The target was a SpoIIAA-like protein from Aliiroseovarius: MYTATYFDDQKFLLIRCSAHARFASLTARIAEWVIAIDAPRGRRVLVDLRQLRTIDRPNEGPAEYVQMQRKLLRDYPAASKLALLAPRPEIFVLARIFEQSAQDHVPTEIDVFRNGADALAFLGVAAEDVDDFVRSLGDGRRLD

The starting binder was a nanobody, numbered sequentially along its chain: EVQLVESGGGLVQAGGSLRLSCVASGIDVSEHLMAWYRQPPGNERDWVATIYGGLKIYADSVKGRFTVSRDNAKNTLYLQMNSLEPEDTATYYCWDPDNQIWGQGTLVTVSS

A model of the two together, with the target as the first chain:
């Protein structure tokens, strides 16, 4: 289960997923929602993976995993910054593969974080807690 | 059952090199997702490197200095550490993310 909320005034896109995700679905949904907001420069994306426990990867192995990711990101529009928040080490490693595999194919600054404060700081937000920050933004516009 | 045993840690002077080994049993490391983490004294474990088939990725702090590799015949993962700095002092762990199995660690101390 994925949710996406865009806060127009702050140019902030929040993506969250549940305990289980399929890799191809998650990557495709991120790309779809970044396209859908049709925002100018300066947009900031937080992919909140704190609840994620497992990601199903393609059966074809590591080369196909990377090729599938790059194919899904081929038409990914520019965003200013994208932070992946992944405190669990097993998710962190997969998020780092995503970040470093995308690095040469998209004009977006991408990084991976274990805690919310660092993720928010990367996105230019001075806050200690993601949930408190998100509540301060009001309702936002659902894209899912 | 999966077991991971690290070795090759020790005391080394800054600018030196060291190679760590991780011998695996219960898995075949050839195409398996494997990672190196390190825990500096008094700090949390930090990601160092990942190997997944032919794919190798590194933390920014070690890029160009560290190389991860494997020897499939020995079912062993390696971390080659060059141009070592005192900030590299840590206990180094081999990790299997899919089975969530950590090795016991090997201590690397880099003196100035």
């Amino acid at each position: 289960m994925y949710t996406a909320t865009y806060f127009d005034d702050q140019k902030f896109l929040l993506i969250r997923c549940s305990a289980h995700a399929r890799f191809a679905s998650l990557t495709a949904r991120i790309a779809e929602w970044v396209i859908a907001i049709d925002a100018p420069r300066g947009r900031r994306v937080l992919v909140d993976l704190r609840q994620l426990r497992t990601i199903d990867r393609p059966n074809e192995g590591p080369a196909e995993y990377v090729q599938m990711q790059r194919k899904l990101l081929r038409d990914y529009p520019a965003a200013s910054k994208l932070a992946l928040l992944a405190p669990r080490p097993e998710i962190f490693v997969l998020a780092r593969i995503f970040e470093q595999s995308a690095q040469d194919h998209v004009p977006t600054e991408i990084d991976v974080f274990r805690n919310g404060a660092d993720a928010l700081a990367f996105l230019g937000v001075a806050a200690e807690d993601v949930d408190d920050f998100v509540r301060s933004l009001g309702d936002g516009r659902r894209l899912d | 059952e999966v077991q991971l045993v690290e070795s090759g840690g020790g005391l080394v002077q800054a600018g030196g090199s060291l190679r760590l080994s991780c011998v695996a049993s219960g898995i075949d490391v050839s195409e398996h997702l494997m990672a190196w983490y390190r825990q500096p004294p008094g700090n949390e474990r930090d990601w160092v490197a990942t190997i997944y088939g032919g794919l190798k990725i590194y933390a920014d702090s070690v890029k160009g200095r560290f190389t991860v590799s494997r020897d499939n015949a020995k079912n062993t993962l390696y971390l080659q550490m060059n141009s070592l700095e005192p900030e590299d002092t840590a206990t180094y762990y081999c990790w299997d993310p899919d089975n969530q199995i950590w090795g016991q660690g090997t201590l690397v101390t880099v003196s100035s």

Every structure and effect described here was computed, and none was measured.

## Step 1: W95->S

We began in the binder's CDR3, where W95 rested against target P89, E90 and V93. Substituting serine was predicted to destabilize the complex severely. The variant could not be placed reliably on the target, which suggested that the broad indole ring had been an anchor. The starting design remained the running best.

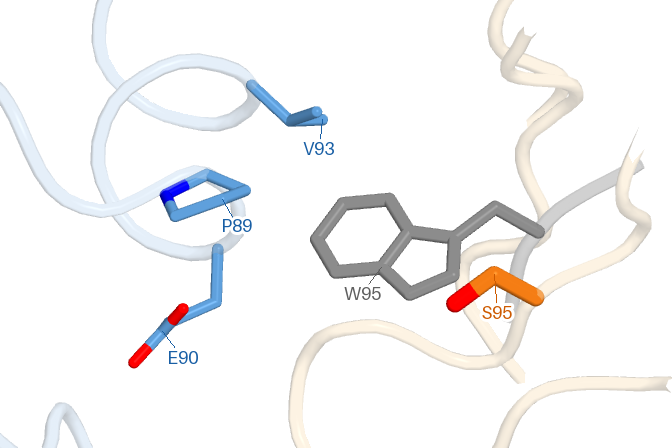
W95->S, with the old side chain in gray, the new one in orange, and target P89, E90 and V93 in blue. In every panel, a dashed line is a polar contact in that particular model; the text follows the consensus of the predictions, so the two can differ.

## Step 2: P97->I + D98->Y

Further along CDR3, P97 touched target E90, and D98 formed a salt bridge with target R57. Predicted affinity increased, and both substitutions were carried forward.

The isoleucine reached target V93 as well as E90, while the tyrosine lay against target R57 and P58. Binder E31 and H32 also gained hydrogen bonds to R57. Burying more nonpolar surface probably helped, though this step alone could not apportion the credit.

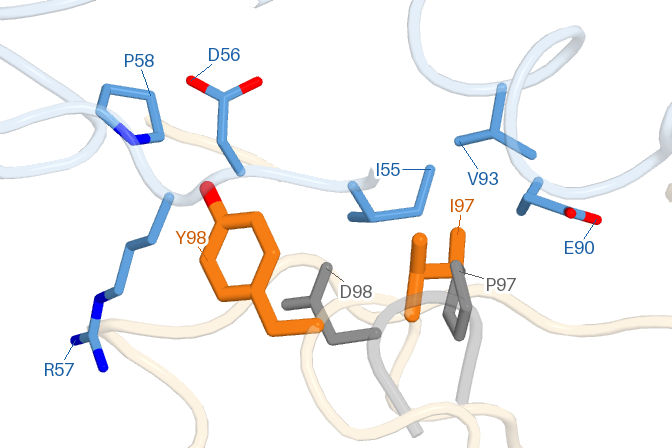
P97->I + D98->Y beside target R57, P58, E90 and V93.

## Step 3: Y52->S + G53->A

In CDR2, binder Y52 covered target P62, Y65, V66 and I97, while G53 grazed target P62, A63 and V66. The modelled interaction got much weaker. Serine kept only P62, and alanine just brushed A63. Losing the aromatic ring was a likely cost, but replacing the flexible glycine could have contributed.

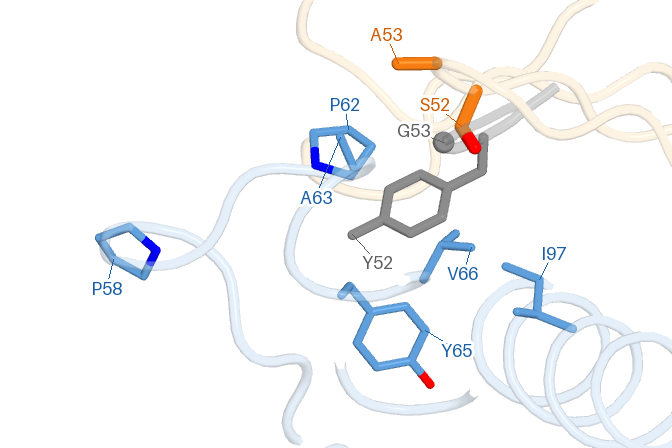
Y52->S + G53->A near target P62, A63, Y65, V66 and I97.

## Step 4: Y52->F + G53->L

The same two binder residues, facing the patch around target P62 and Y65, next became phenylalanine and leucine. Predicted affinity decreased sharply. Both touched P62, and the ring reached target P58 but left Y65, V66 and I97. Either the missing hydroxyl or the bulk at position 53 may have shifted the loop.

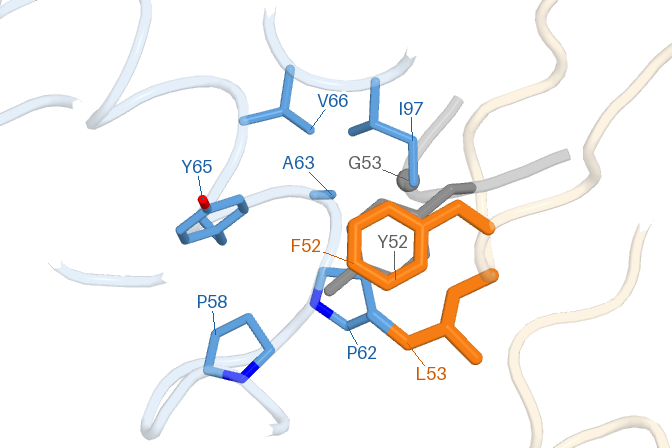
Y52->F + G53->L with target P58, P62, Y65 and V66.

## Step 5: I57->F + I97->M

Binder I57, in CDR2, sat against target R96, I97 and Q100, and the binder's own I97 met target E90 and V93. Together these substitutions were predicted to weaken binding greatly.

Phenylalanine lost R96, while methionine traded E90 for target I55 and L94, and binder W95 slipped off target P89. Compact, branched side chains perhaps fitted better at one or both sites.

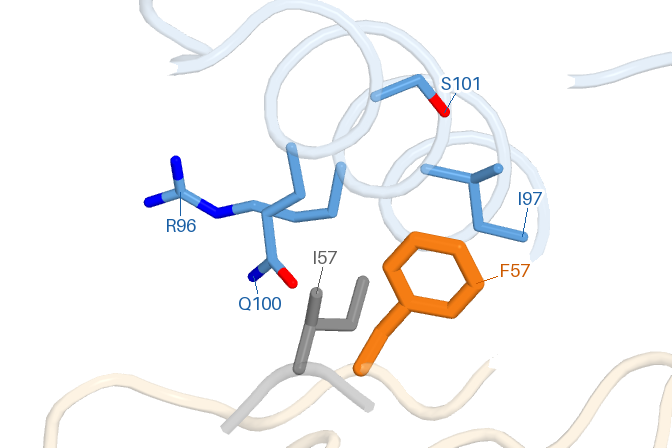
I57->F beside target R96, I97, Q100 and S101.

## Step 6: Y52->R

Here binder Y52, which contacted target P62, Y65, V66 and I97, changed on its own. The substitution was predicted to be deleterious. Arginine left all four partners and merely skimmed target P58, suggesting that a flexible, charged chain was a poor match for this largely nonpolar patch.

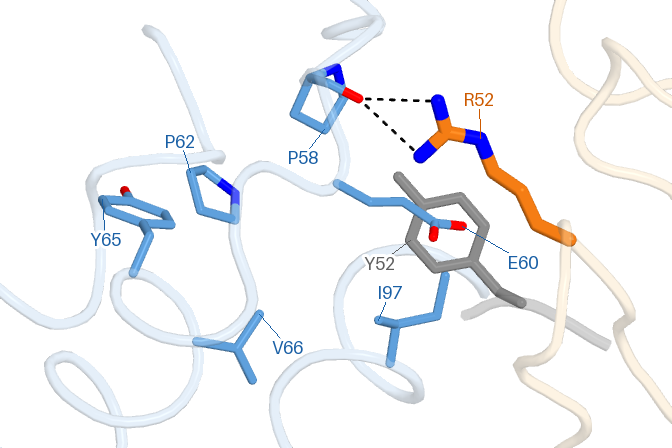
Y52->R near target P58, P62, Y65 and V66.

## Step 7: Y98->D

Binder Y98, lying against target R57 and P58, reverted to aspartate. Predicted affinity was essentially unchanged, and the running best kept tyrosine.

The salt bridge to R57 returned, apparently compensating for the lost ring. Because this variant differed from the start only by P97->I, it pointed to that isoleucine as the main source of the gain in step 2.

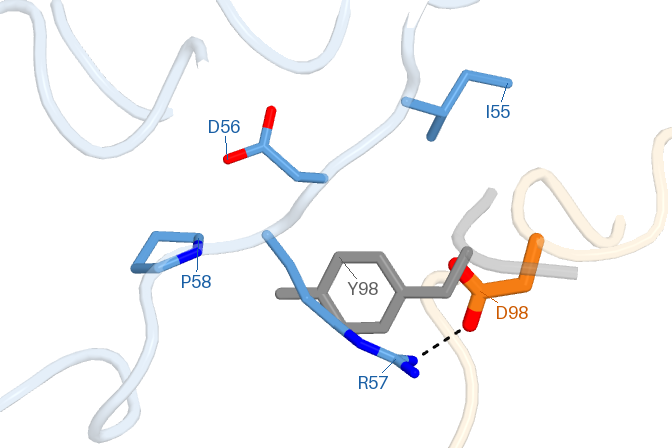
Y98->D with target I55, D56, R57 and P58.

## Step 8: Y98->I

Isoleucine then replaced the same tyrosine beside target R57 and P58. This was predicted to weaken binding. Only the R57 contact remained, and binder H32 lost its hydrogen bond to that arginine. Aspartate had lost that bond too, so the contacts did not fully explain the penalty.

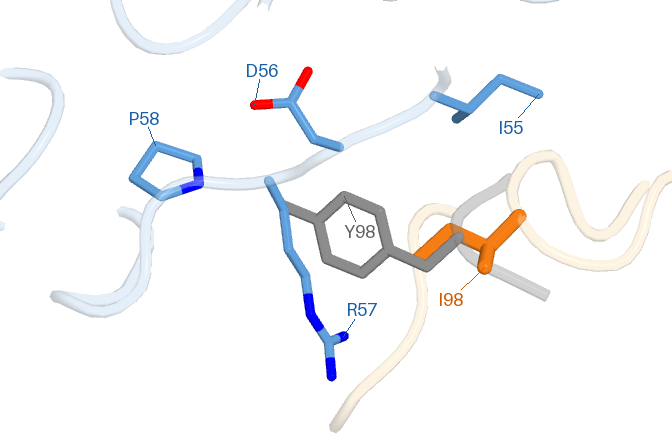
Y98->I next to target R57 and P58.

## Step 9: L33->S

In CDR1, binder L33 nestled among target V93, L94 and I97. With serine there, the modelled interaction became far weaker. The small polar side chain made only glancing contact with V93 and I97, probably leaving a hydrophobic helix face poorly covered.

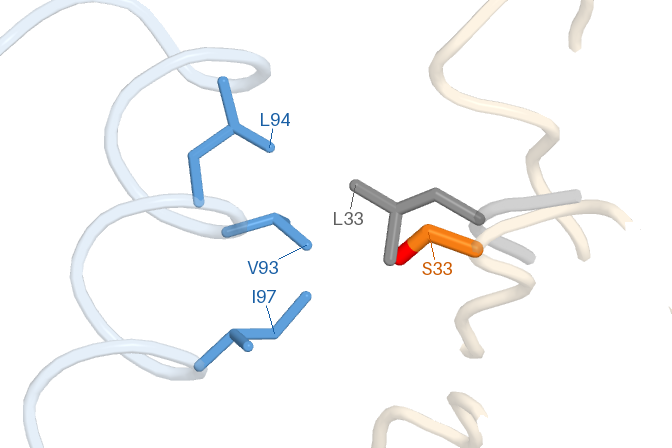
L33->S facing target V93, L94 and I97.

## Step 10: L33->Y + I57->L

This step altered binder L33, on target V93, L94 and I97, together with binder I57, on target R96, I97 and Q100. The pair was predicted to be strongly deleterious.

Leucine kept all three partners of position 57, but tyrosine lost V93, and binder Y52 came away from target Y65 and V66. A ring at position 33 may have crowded its neighbors, although neither substitution was tested alone.

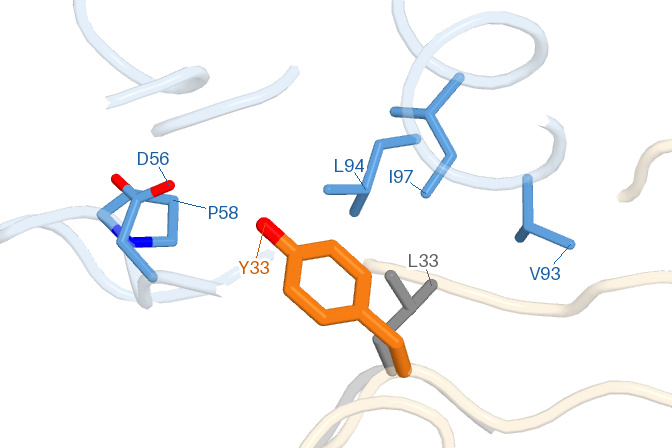
L33->Y among target P58, V93, L94 and I97.

## Step 11: Y52->W

Back in CDR2, tryptophan replaced the tyrosine that lay on target P62, Y65, V66 and I97. The substitution was predicted to stabilize the complex, and it joined the running best.

The indole spanned target P58, G61, P62 and Y65, and binder R45 and Y58 regained backbone hydrogen bonds to target R114 and Q100, respectively. A wider flat ring plausibly bridged the target's loop and adjoining helix better.

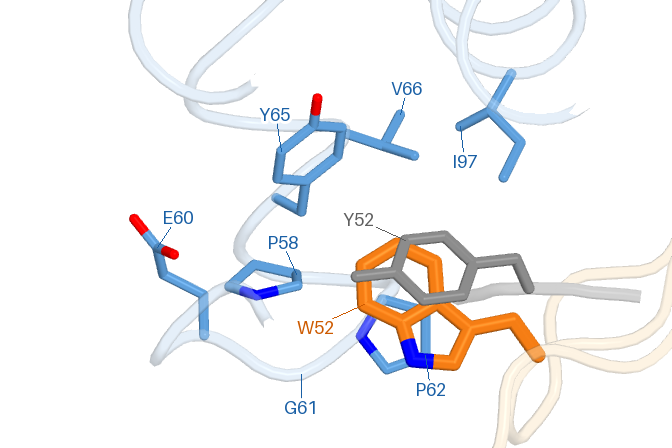
Y52->W with target P58, G61, P62 and Y65.

## Step 12: H32->Q + T50->W

Binder H32, in CDR1, now scarcely reached target R57, while T50, in CDR2, touched target V93. Changing both brought a large decrease in predicted affinity.

Yet glutamine hydrogen-bonded to R57, and tryptophan contacted target V93, R96 and I97. Nearby, binder I57 lost target I97, and binder Y58 lost its hydrogen bond to target Q100. The bulky ring may have acted as a wedge, though its effect was not isolated.

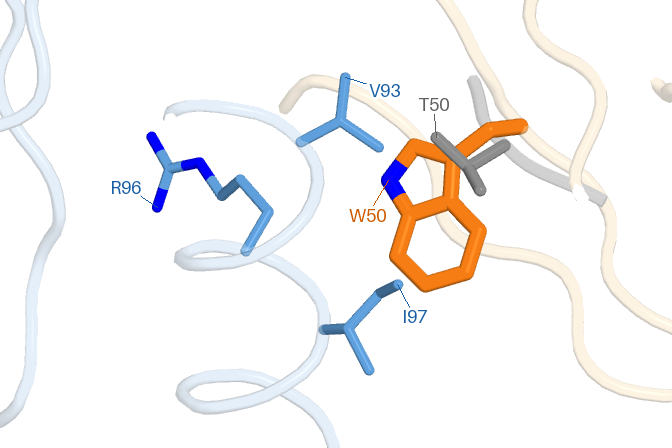
T50->W against target V93, R96 and I97.

## Step 13: G53->Q + Y98->F

In the running best, G53 lightly brushed target P62, and Y98 leaned on target I55 and R57. These substitutions were predicted to destabilize the complex.

Phenylalanine kept both partners and glutamine settled on P62, but binder W52 lost target G61 and Y65. A side chain at position 53 might have displaced the indole, although the lost hydroxyl at 98 could not be ruled out.

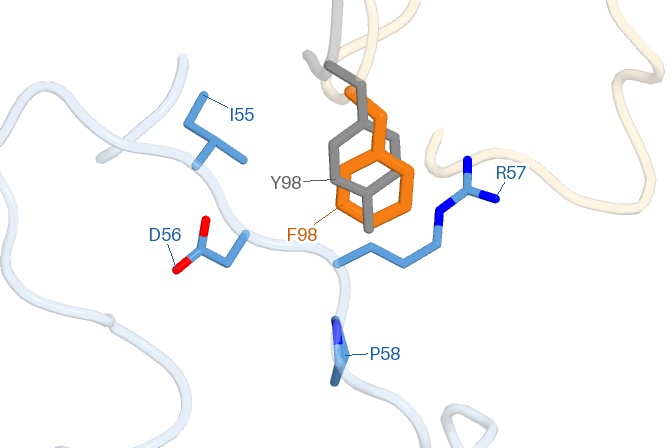
Y98->F beside target I55 and R57.

## Step 14: E31->I

Binder E31, in CDR1, had only marginal contact with target R57. Isoleucine was predicted to be neutral and was not retained. It touched R57 just as faintly and no other contacts changed, as one might expect at the rim of an interface.

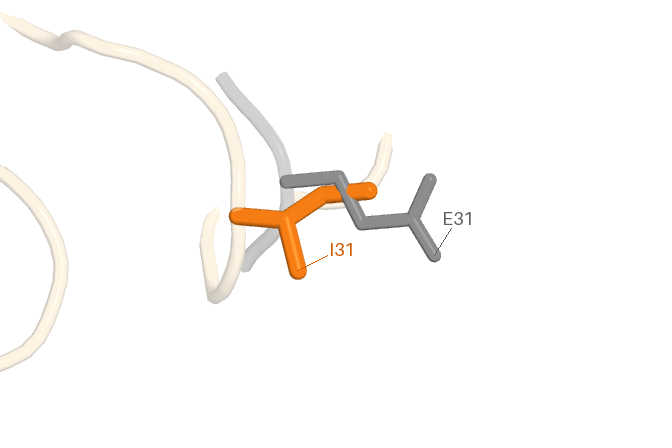
E31->I, with no target residue close enough to be drawn.

## Step 15: L33->I

By this point, binder L33 rested only on target I97. Swapping it for its isomer was predicted to strengthen binding, and the substitution was kept.

Isoleucine held the same partner, while binder T50 and W52 now reached that target residue too. Moving the branch point probably let the three side chains close around it more snugly without adding volume.

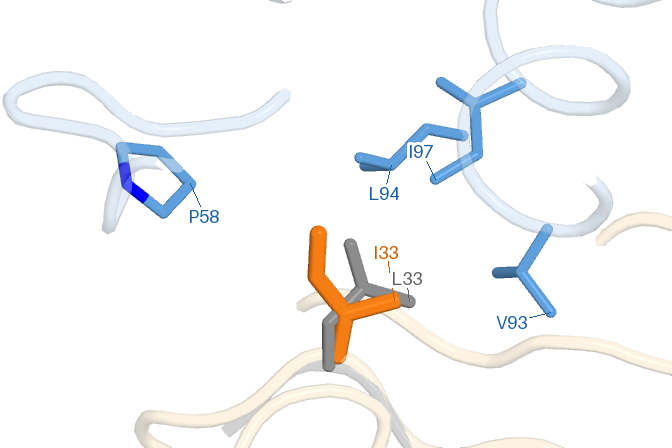
L33->I near target V93, L94 and I97.

## Step 16: Y98->S

Binder Y98, still against target I55 and R57, was shortened to serine. The modelled interaction stayed about as strong, and the running best was unchanged. Serine only grazed I55, while binder E31 regained a backbone hydrogen bond to R57. The ring therefore seemed dispensable, perhaps because that bond offset its loss.

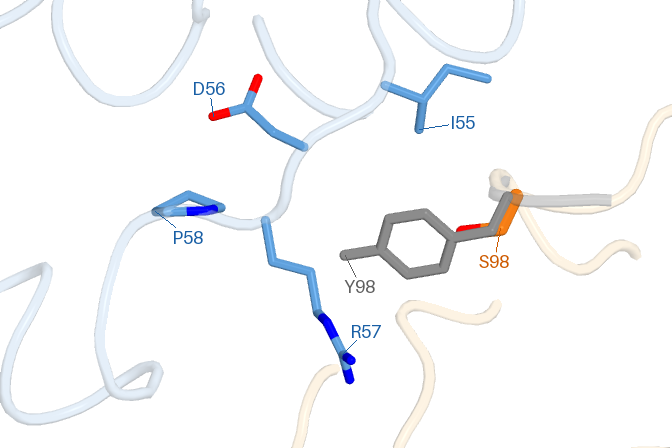
Y98->S with target I55, D56, R57 and P58.

## What the predictions favored

The best design overall carried L33->I + Y52->W + P97->I + D98->Y: EVQLVESGGGLVQAGGSLRLSCVASGIDVSEHIMAWYRQPPGNERDWVATIWGGLKIYADSVKGRFTVSRDNAKNTLYLQMNSLEPEDTATYYCWDIYNQIWGQGTLVTVSS

Its predicted affinity was far higher than that of the starting design, and its interface was modelled with confidence.

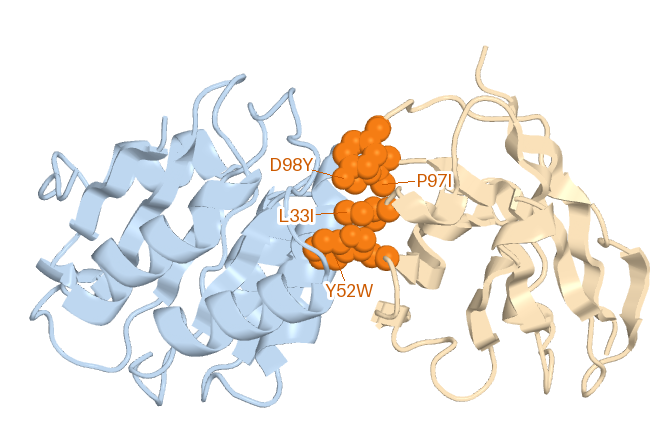
The whole final complex, with the target in pale blue, the binder in pale orange and the substituted side chains as orange spheres.

So what did this target want? Chiefly, the predictions favored well-fitted nonpolar cover for its helix from P89 to I97. On the binder, that meant tryptophan at 95 and isoleucines at 33 and 97, alongside the original T50 and I57. For the target's second patch, from P58 to Y65, tryptophan was the best residue tried at binder position 52.

The binder's framework also took part, though no step tested it: Y37 and W47 met the same helix, and E44 and D46 formed salt bridges with target R114. Binder position 31 accepted glutamate or isoleucine, and 98 accepted tyrosine, aspartate or serine, but isoleucine there lowered predicted affinity.

The predictions argued against serine at binder positions 33 and 95 and arginine at 52. Less certainly, since the evidence came from paired substitutions, they favored keeping G53 and avoiding aromatic bulk at 33, 50 and 57.